# Side-chain substitutions in a minibinder against MntR

MntR is a bacterial transcriptional regulator that responds to manganese. The site studied here was a helical surface with aromatic and aliphatic side chains bordered by charged ones.

Target sequence: MNLSKSFEDYLETIYLIKKLNGVVRVKNVAKDLDVSMPSVTGAVKKLAGIDLVIYEKYGLIKLTKKGEKLAKEVYKKHEALFVFLTKFLGVTKEVALKEACAIEHDISDSTLKKLKKFIARR

Starting minibinder, 66 residues: MDEKVLEELKKMPPAKREMYIIFLARAEYYEEKGIPYDFDDDDLDKLLKISPEFREIYNKILKAVQ

Folding the sequences together gives this model.
Amino acid sequence: MNLSKSFEDYLETIYLIKKLNGVVRVKNVAKDLDVSMPSVTGAVKKLAGIDLVIYEKYGLIKLTKKGEKLAKEVYKKHEALFVFLTKFLGVTKEVALKEACAIEHDISDSTLKKLKKFIARR
Amino acid sequence: MDEKVLEELKKMPPAKREMYIIFLARAEYYEEKGIPYDFDDDDLDKLLKISPEFREIYNKILKAVQ
């Protein structure tokens, strides 16, 4: 499934807040993404419409199994890029923090698999 | 850890900062162990639960960011 870059950011953020706090609310996501609470609600409703999240009363957000799988895939893609830039290309950690984020949404799953295989051989 | 890296981490929102703290800790851990990366690790906190060495690296970074 090909998600917009914005929706991948929302899913990854929801996943991380869940792991950090156990509970995910609109206000937590808004603070973390530095966007308005209405913007979060709009995005979450669209994600709910495609069965990736469940939007409940009082601003509570939960991941579906499908949503959690996709969020974890985005997170692992992010990590693989960070490792590649730092350990294999020698990019400084400061620069890699920014560049892994910038590249994350544009790299295909097939390229990512090749990248992970390259990292594992070393 | 490089002060520029710490400065960037401190600017980040909490969830994004936590993600990068884990990335940095895992990178250091696998480097010190000399073993291949395991990208199929299912849990952000799995190594925190099972590895005192990983916890030490993670906590050192966490403390430096705070």

All structures and outcomes here were computed, with each verdict resting on a prediction model's score for the interface and none on an experiment. Each trial was made from, and compared with, the best design so far, called the template.

## Helix 2 and the outlying helix 4

Trial 1 made M19H, and predicted affinity fell. In helix 2 of the binder, M19 had rested against target L16, Y75 and H78. Histidine kept those neighbours, reached target E12 and formed a hydrogen bond to H78. The added contacts may not have repaid the cost of taking a polar ring out of water and fitting it where a flexible, nonpolar chain had been.

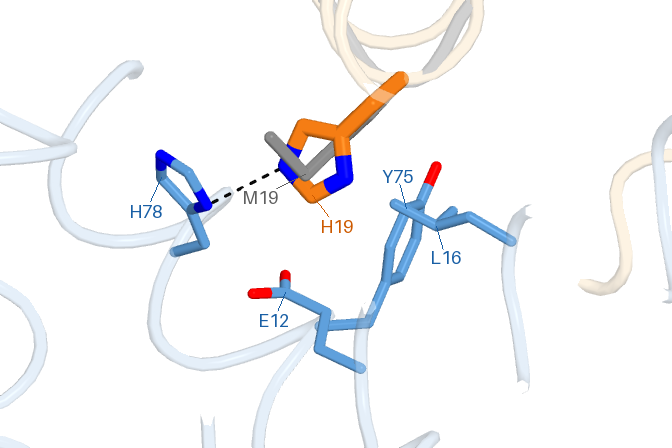
M19H beside target E12, L16, Y75 and H78, with the old side chain in gray, the new one in orange and target residues in blue. Here and below, any dashes link polar atoms that lie close in one sampled model; the text counts only contacts that most of the models share.

Trial 2 combined Y20F with K63N and scored about level with the template. Binder Y20, in helix 2, had lain against target H78, F82 and L97, hydrogen bonding to H78 and the L97 backbone. Phenylalanine lost both bonds and touched target F82, L97 and C101, so nonpolar contact may have compensated. Binder position 63, in helix 4, had no lasting contact in either form. A salt bridge from binder D43 to target K19 also disappeared, and neither substitution was kept.

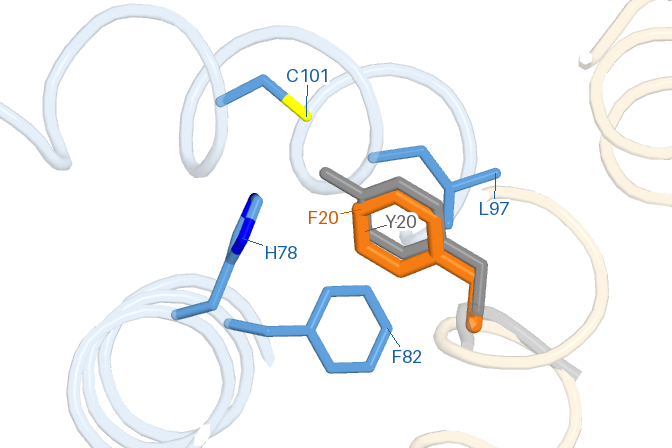
Y20F among target H78, F82, L97 and C101.

In trial 3, K63N alone left predicted binding essentially unchanged. Neither lysine nor asparagine engaged the target, as expected for a position outside the interface. Binder A15 shifted its contact from target L16 to D32, and the starting design remained the template.

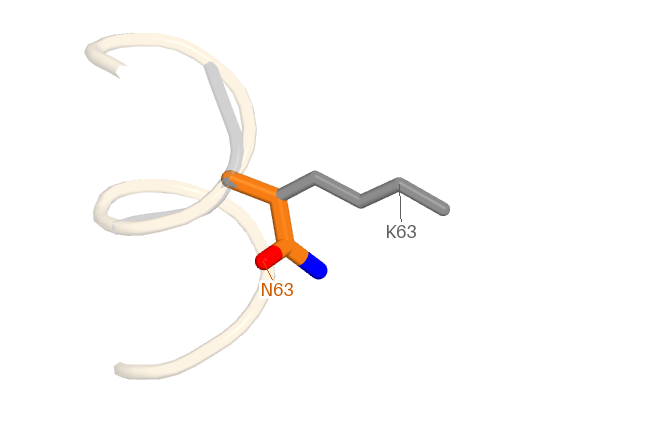
K63N, with the old binder overlaid on the new pose and no target residue near enough to draw.

Trial 4, M19G, made no appreciable difference to the score. Glycine only grazed target L16 and Y75. Binder A15 picked up target I17 and D32, while binder D43 lost its salt bridge. Since removing the side chain was tolerated, the earlier histidine probably suffered from what it introduced more than from the absence of methionine. The template kept M19.

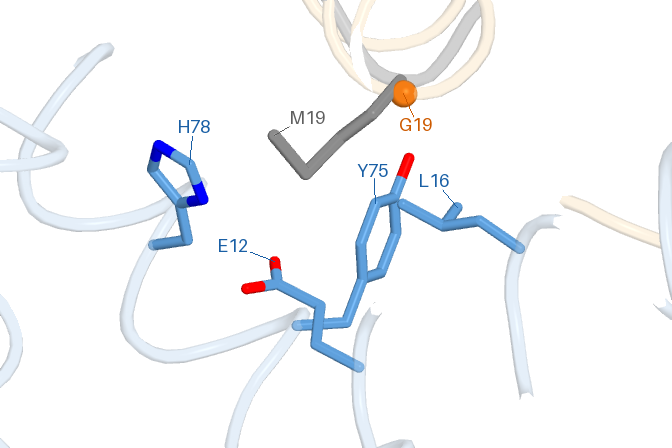
M19G with target E12, L16, Y75 and H78.

## Helix 3 and the later turns of helix 2

Trial 5 paired A27F with L44I, and predicted affinity held steady. In helix 2, binder A27 had only brushed target K87, whereas phenylalanine reached target F82, T86 and K93. In helix 3, binder L44 had touched target Y15 and Y75, and isoleucine retained only Y75. Binder Y20 gained target C101 but lost its bond to the L97 backbone, binder F23 lost target F82, and binder D43 lost its salt bridge. The new ring seemed to trade one set of contacts for another, and the pair was not adopted.

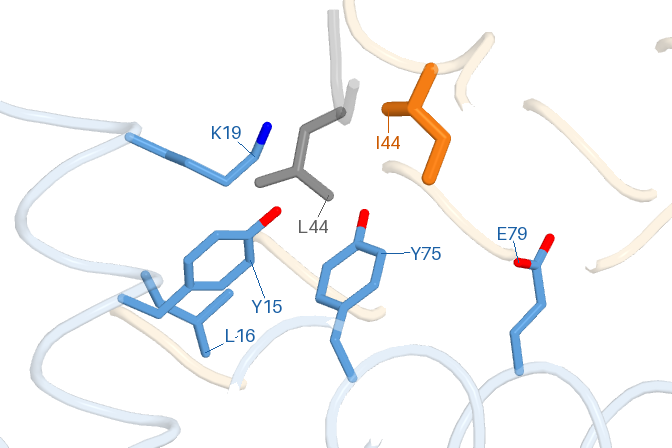
L44I with target Y15, L16, K19, Y75 and E79.

Trial 6 isolated L44I, which scored on a par with the template. Isoleucine made only glancing contact with target K19 and Y75, suggesting that leucine's packing against Y15 and Y75 had contributed little overall. The template was unchanged.

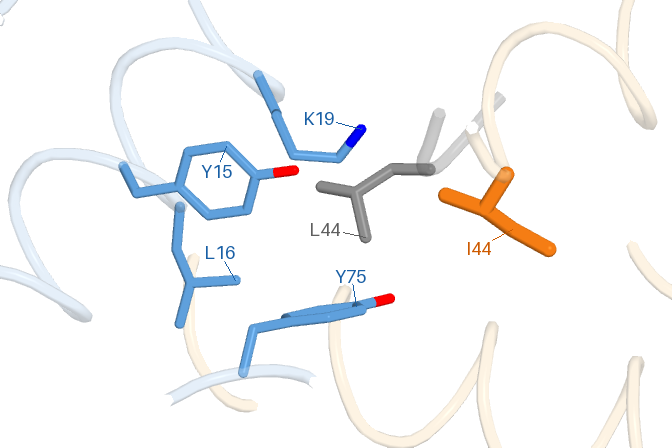
L44I near target Y15, L16, K19 and Y75.

With D43S in trial 7, predicted affinity rose. The aspartate in binder helix 3 had paired with target K19, while serine had no persistent partner. Elsewhere, binder K16 formed a salt bridge with target E104, binder Y20 reached target A100, and binder A15 moved from target L16 and D32 to T13. Binder P13 also left target D32.

Exposed salt bridges often yield little because both charges are already well solvated. This one had also vanished in earlier trials without benefit, so the gain may have come from the wider rearrangement. D43S entered the template.

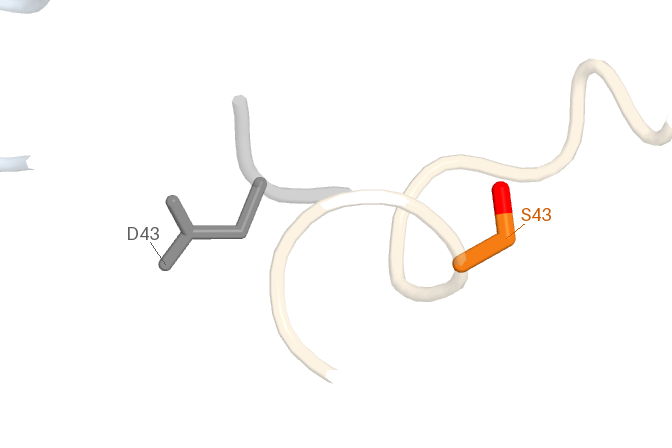
D43S, with the old binder superimposed on the new pose and no target residue within drawing distance.

## The centre and flanks of helix 2

Trial 8 introduced F23Y and E31Y, a large predicted loss. Binder F23 had sat in the middle of the site against target Y75, H78, E79 and F82. Tyrosine kept these contacts and added hydrogen bonds to the backbone of Y75 and E79. Binder E31 had lightly touched target K87 and K93, whereas Y31 found no stable partner. Among other shifts, the bridge from binder K16 to target E104 was lost.

A hydroxyl may have been costly to bury in a snug position, or removing an acid near target lysines may have hurt. The trial could not separate these effects, and both substitutions were discarded.

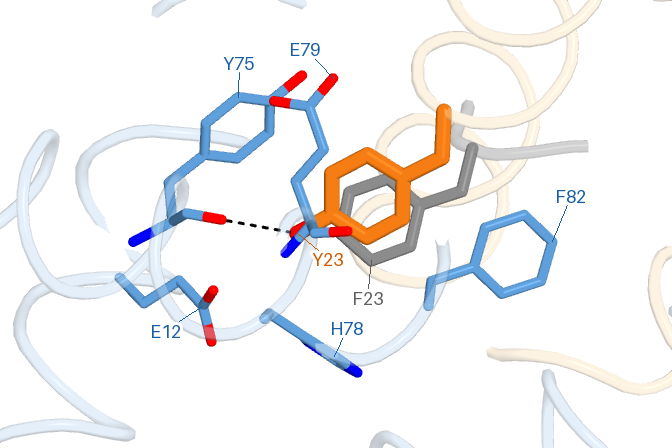
F23Y among target E12, Y75, H78, E79 and F82.

Trial 9, E18A with K33R, scored above the template. Binder E18 had leaned on target L20, while alanine made no steady contact in this model. Binder position 33 stayed clear of the target as either lysine or arginine. Binder Y58 now reached target L20, and binder F39 gained a backbone hydrogen bond with target K76, although binder R26 also came near that like charge. Removing a carboxylate from beside a leucine was a plausible benefit, but neither substitution was tested alone. Both were carried forward.

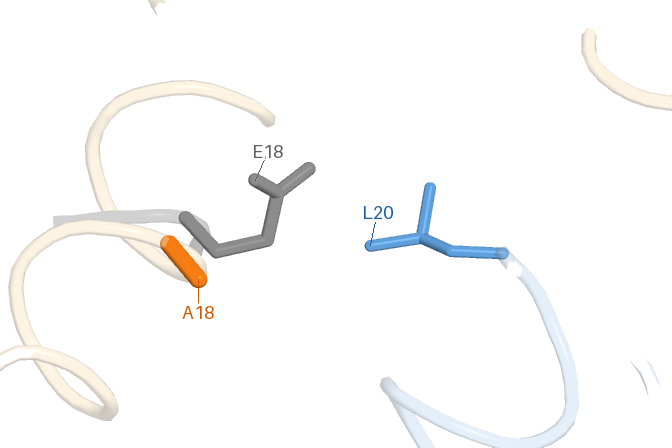
E18A next to target L20.

Trial 10 made R26K, and predicted binding was stronger. The binder's arginine had formed a salt bridge with target E79 and a hydrogen bond with Y75, while lying close to the positive K76. Lysine kept the bridge and the like-charge neighbour but lost the hydrogen bond, so the contacts did not explain the gain. K26 became part of the template.

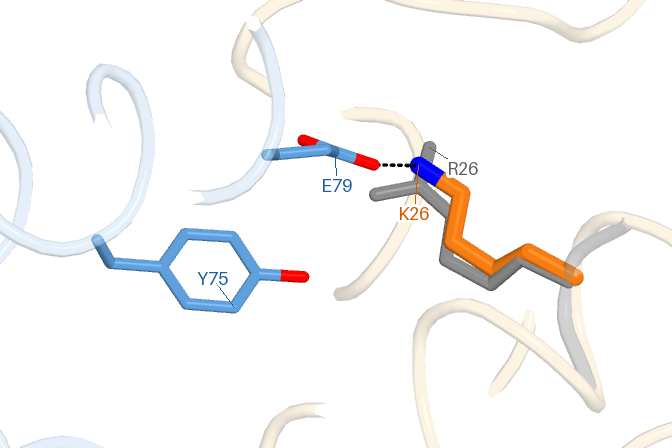
R26K with target Y75 and E79.

Trial 11 applied Y20F and K63N to this newer template, and the result was inferior by the score. Binder Y20 had been nestled against target F82, L97, A100 and C101. Phenylalanine kept all of these and added H78, while binder position 63 again stayed out of contact. Binder E31 lost a salt bridge with target K87, binder D42 gained one with target K72, and binder A15 changed how it bonded to target D32. The pair was dropped, and its contrast with trial 2 showed that an outcome could depend on the surrounding sequence.

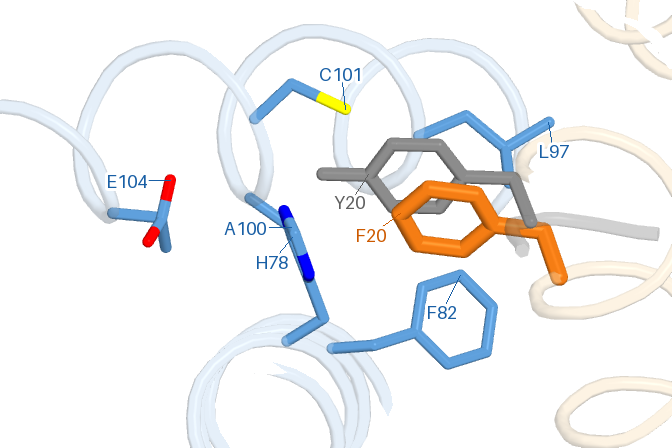
Y20F with target H78, F82, L97, A100, C101 and E104.

In trial 12, Y20F alone also scored below the template, so K63N was not needed for the loss. The ring made the same contacts as in trial 11. Binder E31 lost its bridges to target K87 and K93, and a hydrogen bond between the backbones of binder A15 and target D32 disappeared. Binder Y20 showed no steady hydrogen bond in this template, so its hydroxyl may have helped indirectly, by influencing how the helix sat. Tyrosine stayed.

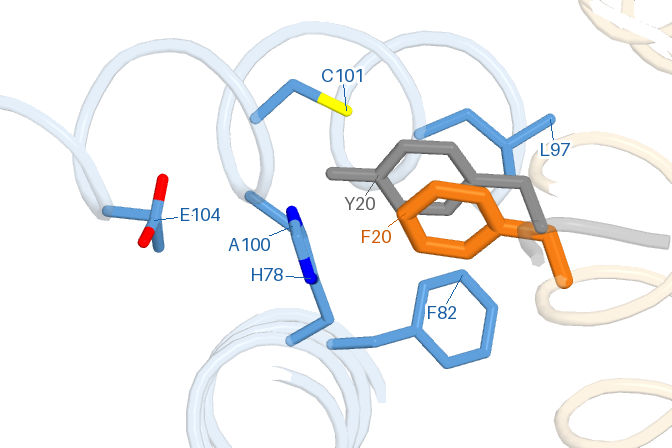
Y20F surrounded by target H78, F82, L97, A100, C101 and E104.

## Helix 3 and the preceding loop

Trial 13, L44A, brought a predicted gain. The binder's leucine had touched target Y75, and alanine had no lasting contact. Farther along the interface, binder P13 regained target D32, while binder A15 settled against target L16 and altered its hydrogen bond to D32. Binder K26 was no longer near the like charge of target K76, though binder E31 lost its bridge to target K93.

Because the equally bulky isoleucine had been neutral on an earlier template, the smaller side chain may have allowed the binder to seat more comfortably. L44A was retained.

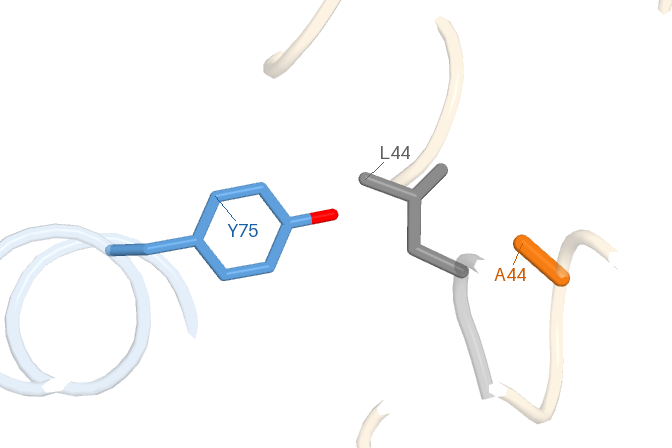
L44A beside target Y75.

After F39W in trial 14, predicted binding was weaker. Binder F39, in the loop before helix 3, had covered target E79, V83 and I119. Tryptophan kept E79 and I119 but exchanged V83 for A80, and binder D45 gained a salt bridge with target K19. The larger ring probably fitted this nonpolar patch less well, and the template kept phenylalanine.

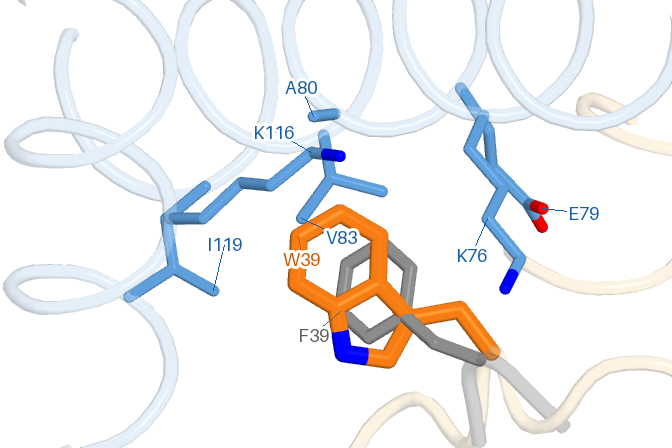
F39W with target K76, E79, A80, V83, K116 and I119.

## Helix 1, its following loop and the central patch

Trial 15 tested K4Q, with no clear change in predicted affinity. In binder helix 1, both lysine and glutamine lay against target E94. The lysine had made no salt bridge there, which may explain why its charge was dispensable. The substitution was not taken up.

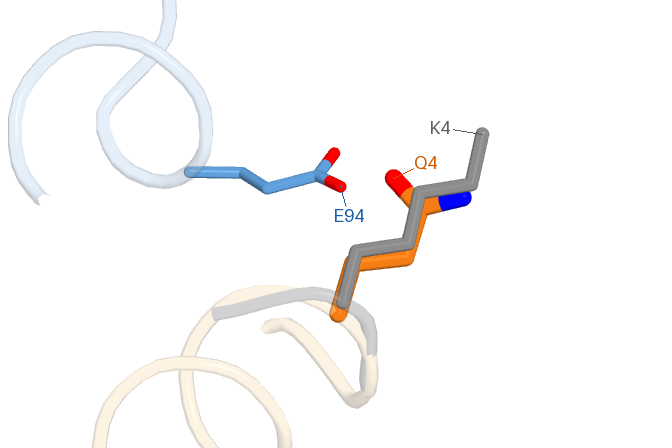
K4Q next to target E94.

Trial 16 combined P13N with F23R, and predicted affinity fell sharply. Binder P13, in the loop before helix 2, had touched target D32, and binder F23 had packed among target Y75, H78, E79 and F82. The variant could not be placed reliably on the target, so its contacts were unknown. A charge in the central aromatic patch was a likely problem, but losing proline's rigidity could also have contributed. Neither substitution was kept.

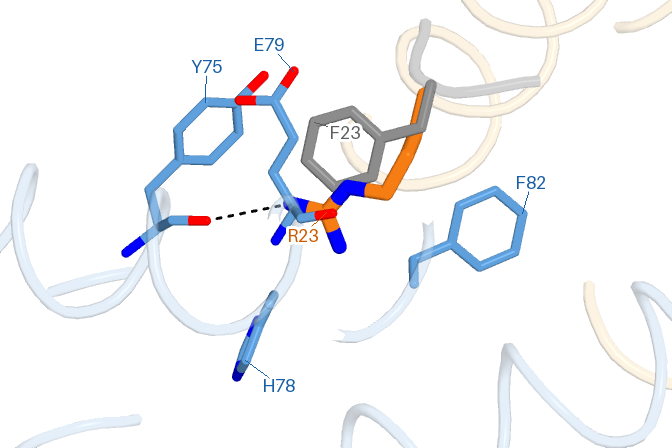
F23R with target Y75, H78, E79 and F82.

## The whole interface

The best design came from trial 13. It carried E18A, R26K, K33R, D43S and L44A, scored far above the starting design and had a confidently predicted interface.

Final sequence: MDEKVLEELKKMPPAKRAMYIIFLAKAEYYEERGIPYDFDDDSADKLLKISPEFREIYNKILKAVQ

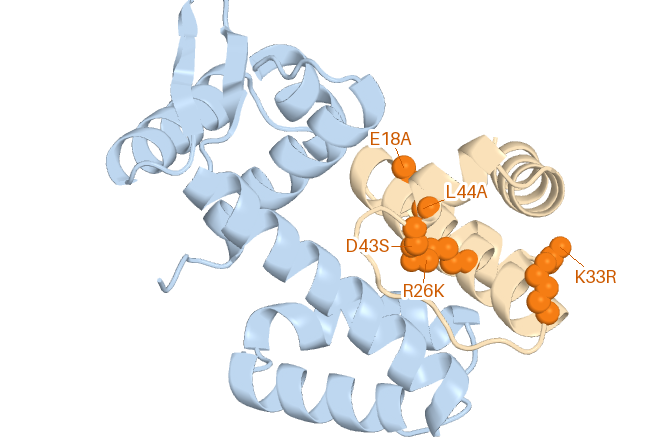
The final complex, with the target in pale blue, the binder in pale orange and side chains that differ from the start as orange spheres.

The predictions favored a binder centred on two aromatic residues in helix 2. Binder F23 lay against target Y75, H78, E79 and F82, while binder Y20 met target F82, L97, A100 and C101 and hydrogen bonded to H78 in the final model. On one side, binder L9 and M12 covered target L97. On another, binder Y37 and F39 covered target V83, with phenylalanine preferred over tryptophan at 39. Binder K26 and D41 supplied opposite charges to target E79 and K76, respectively.

At the margins, the predictions favored small, uncharged binder residues, even at the cost of a contact: serine at 43, alanine at 44 and, tested only alongside K33R, alanine at 18. The substitutions tried at binder positions 4 and 63 mattered little alone. The predictions disfavored histidine at 19 and, in the later template, removal of the hydroxyl at 20. They also argued for keeping position 23 nonpolar, although both large losses there came with a second substitution.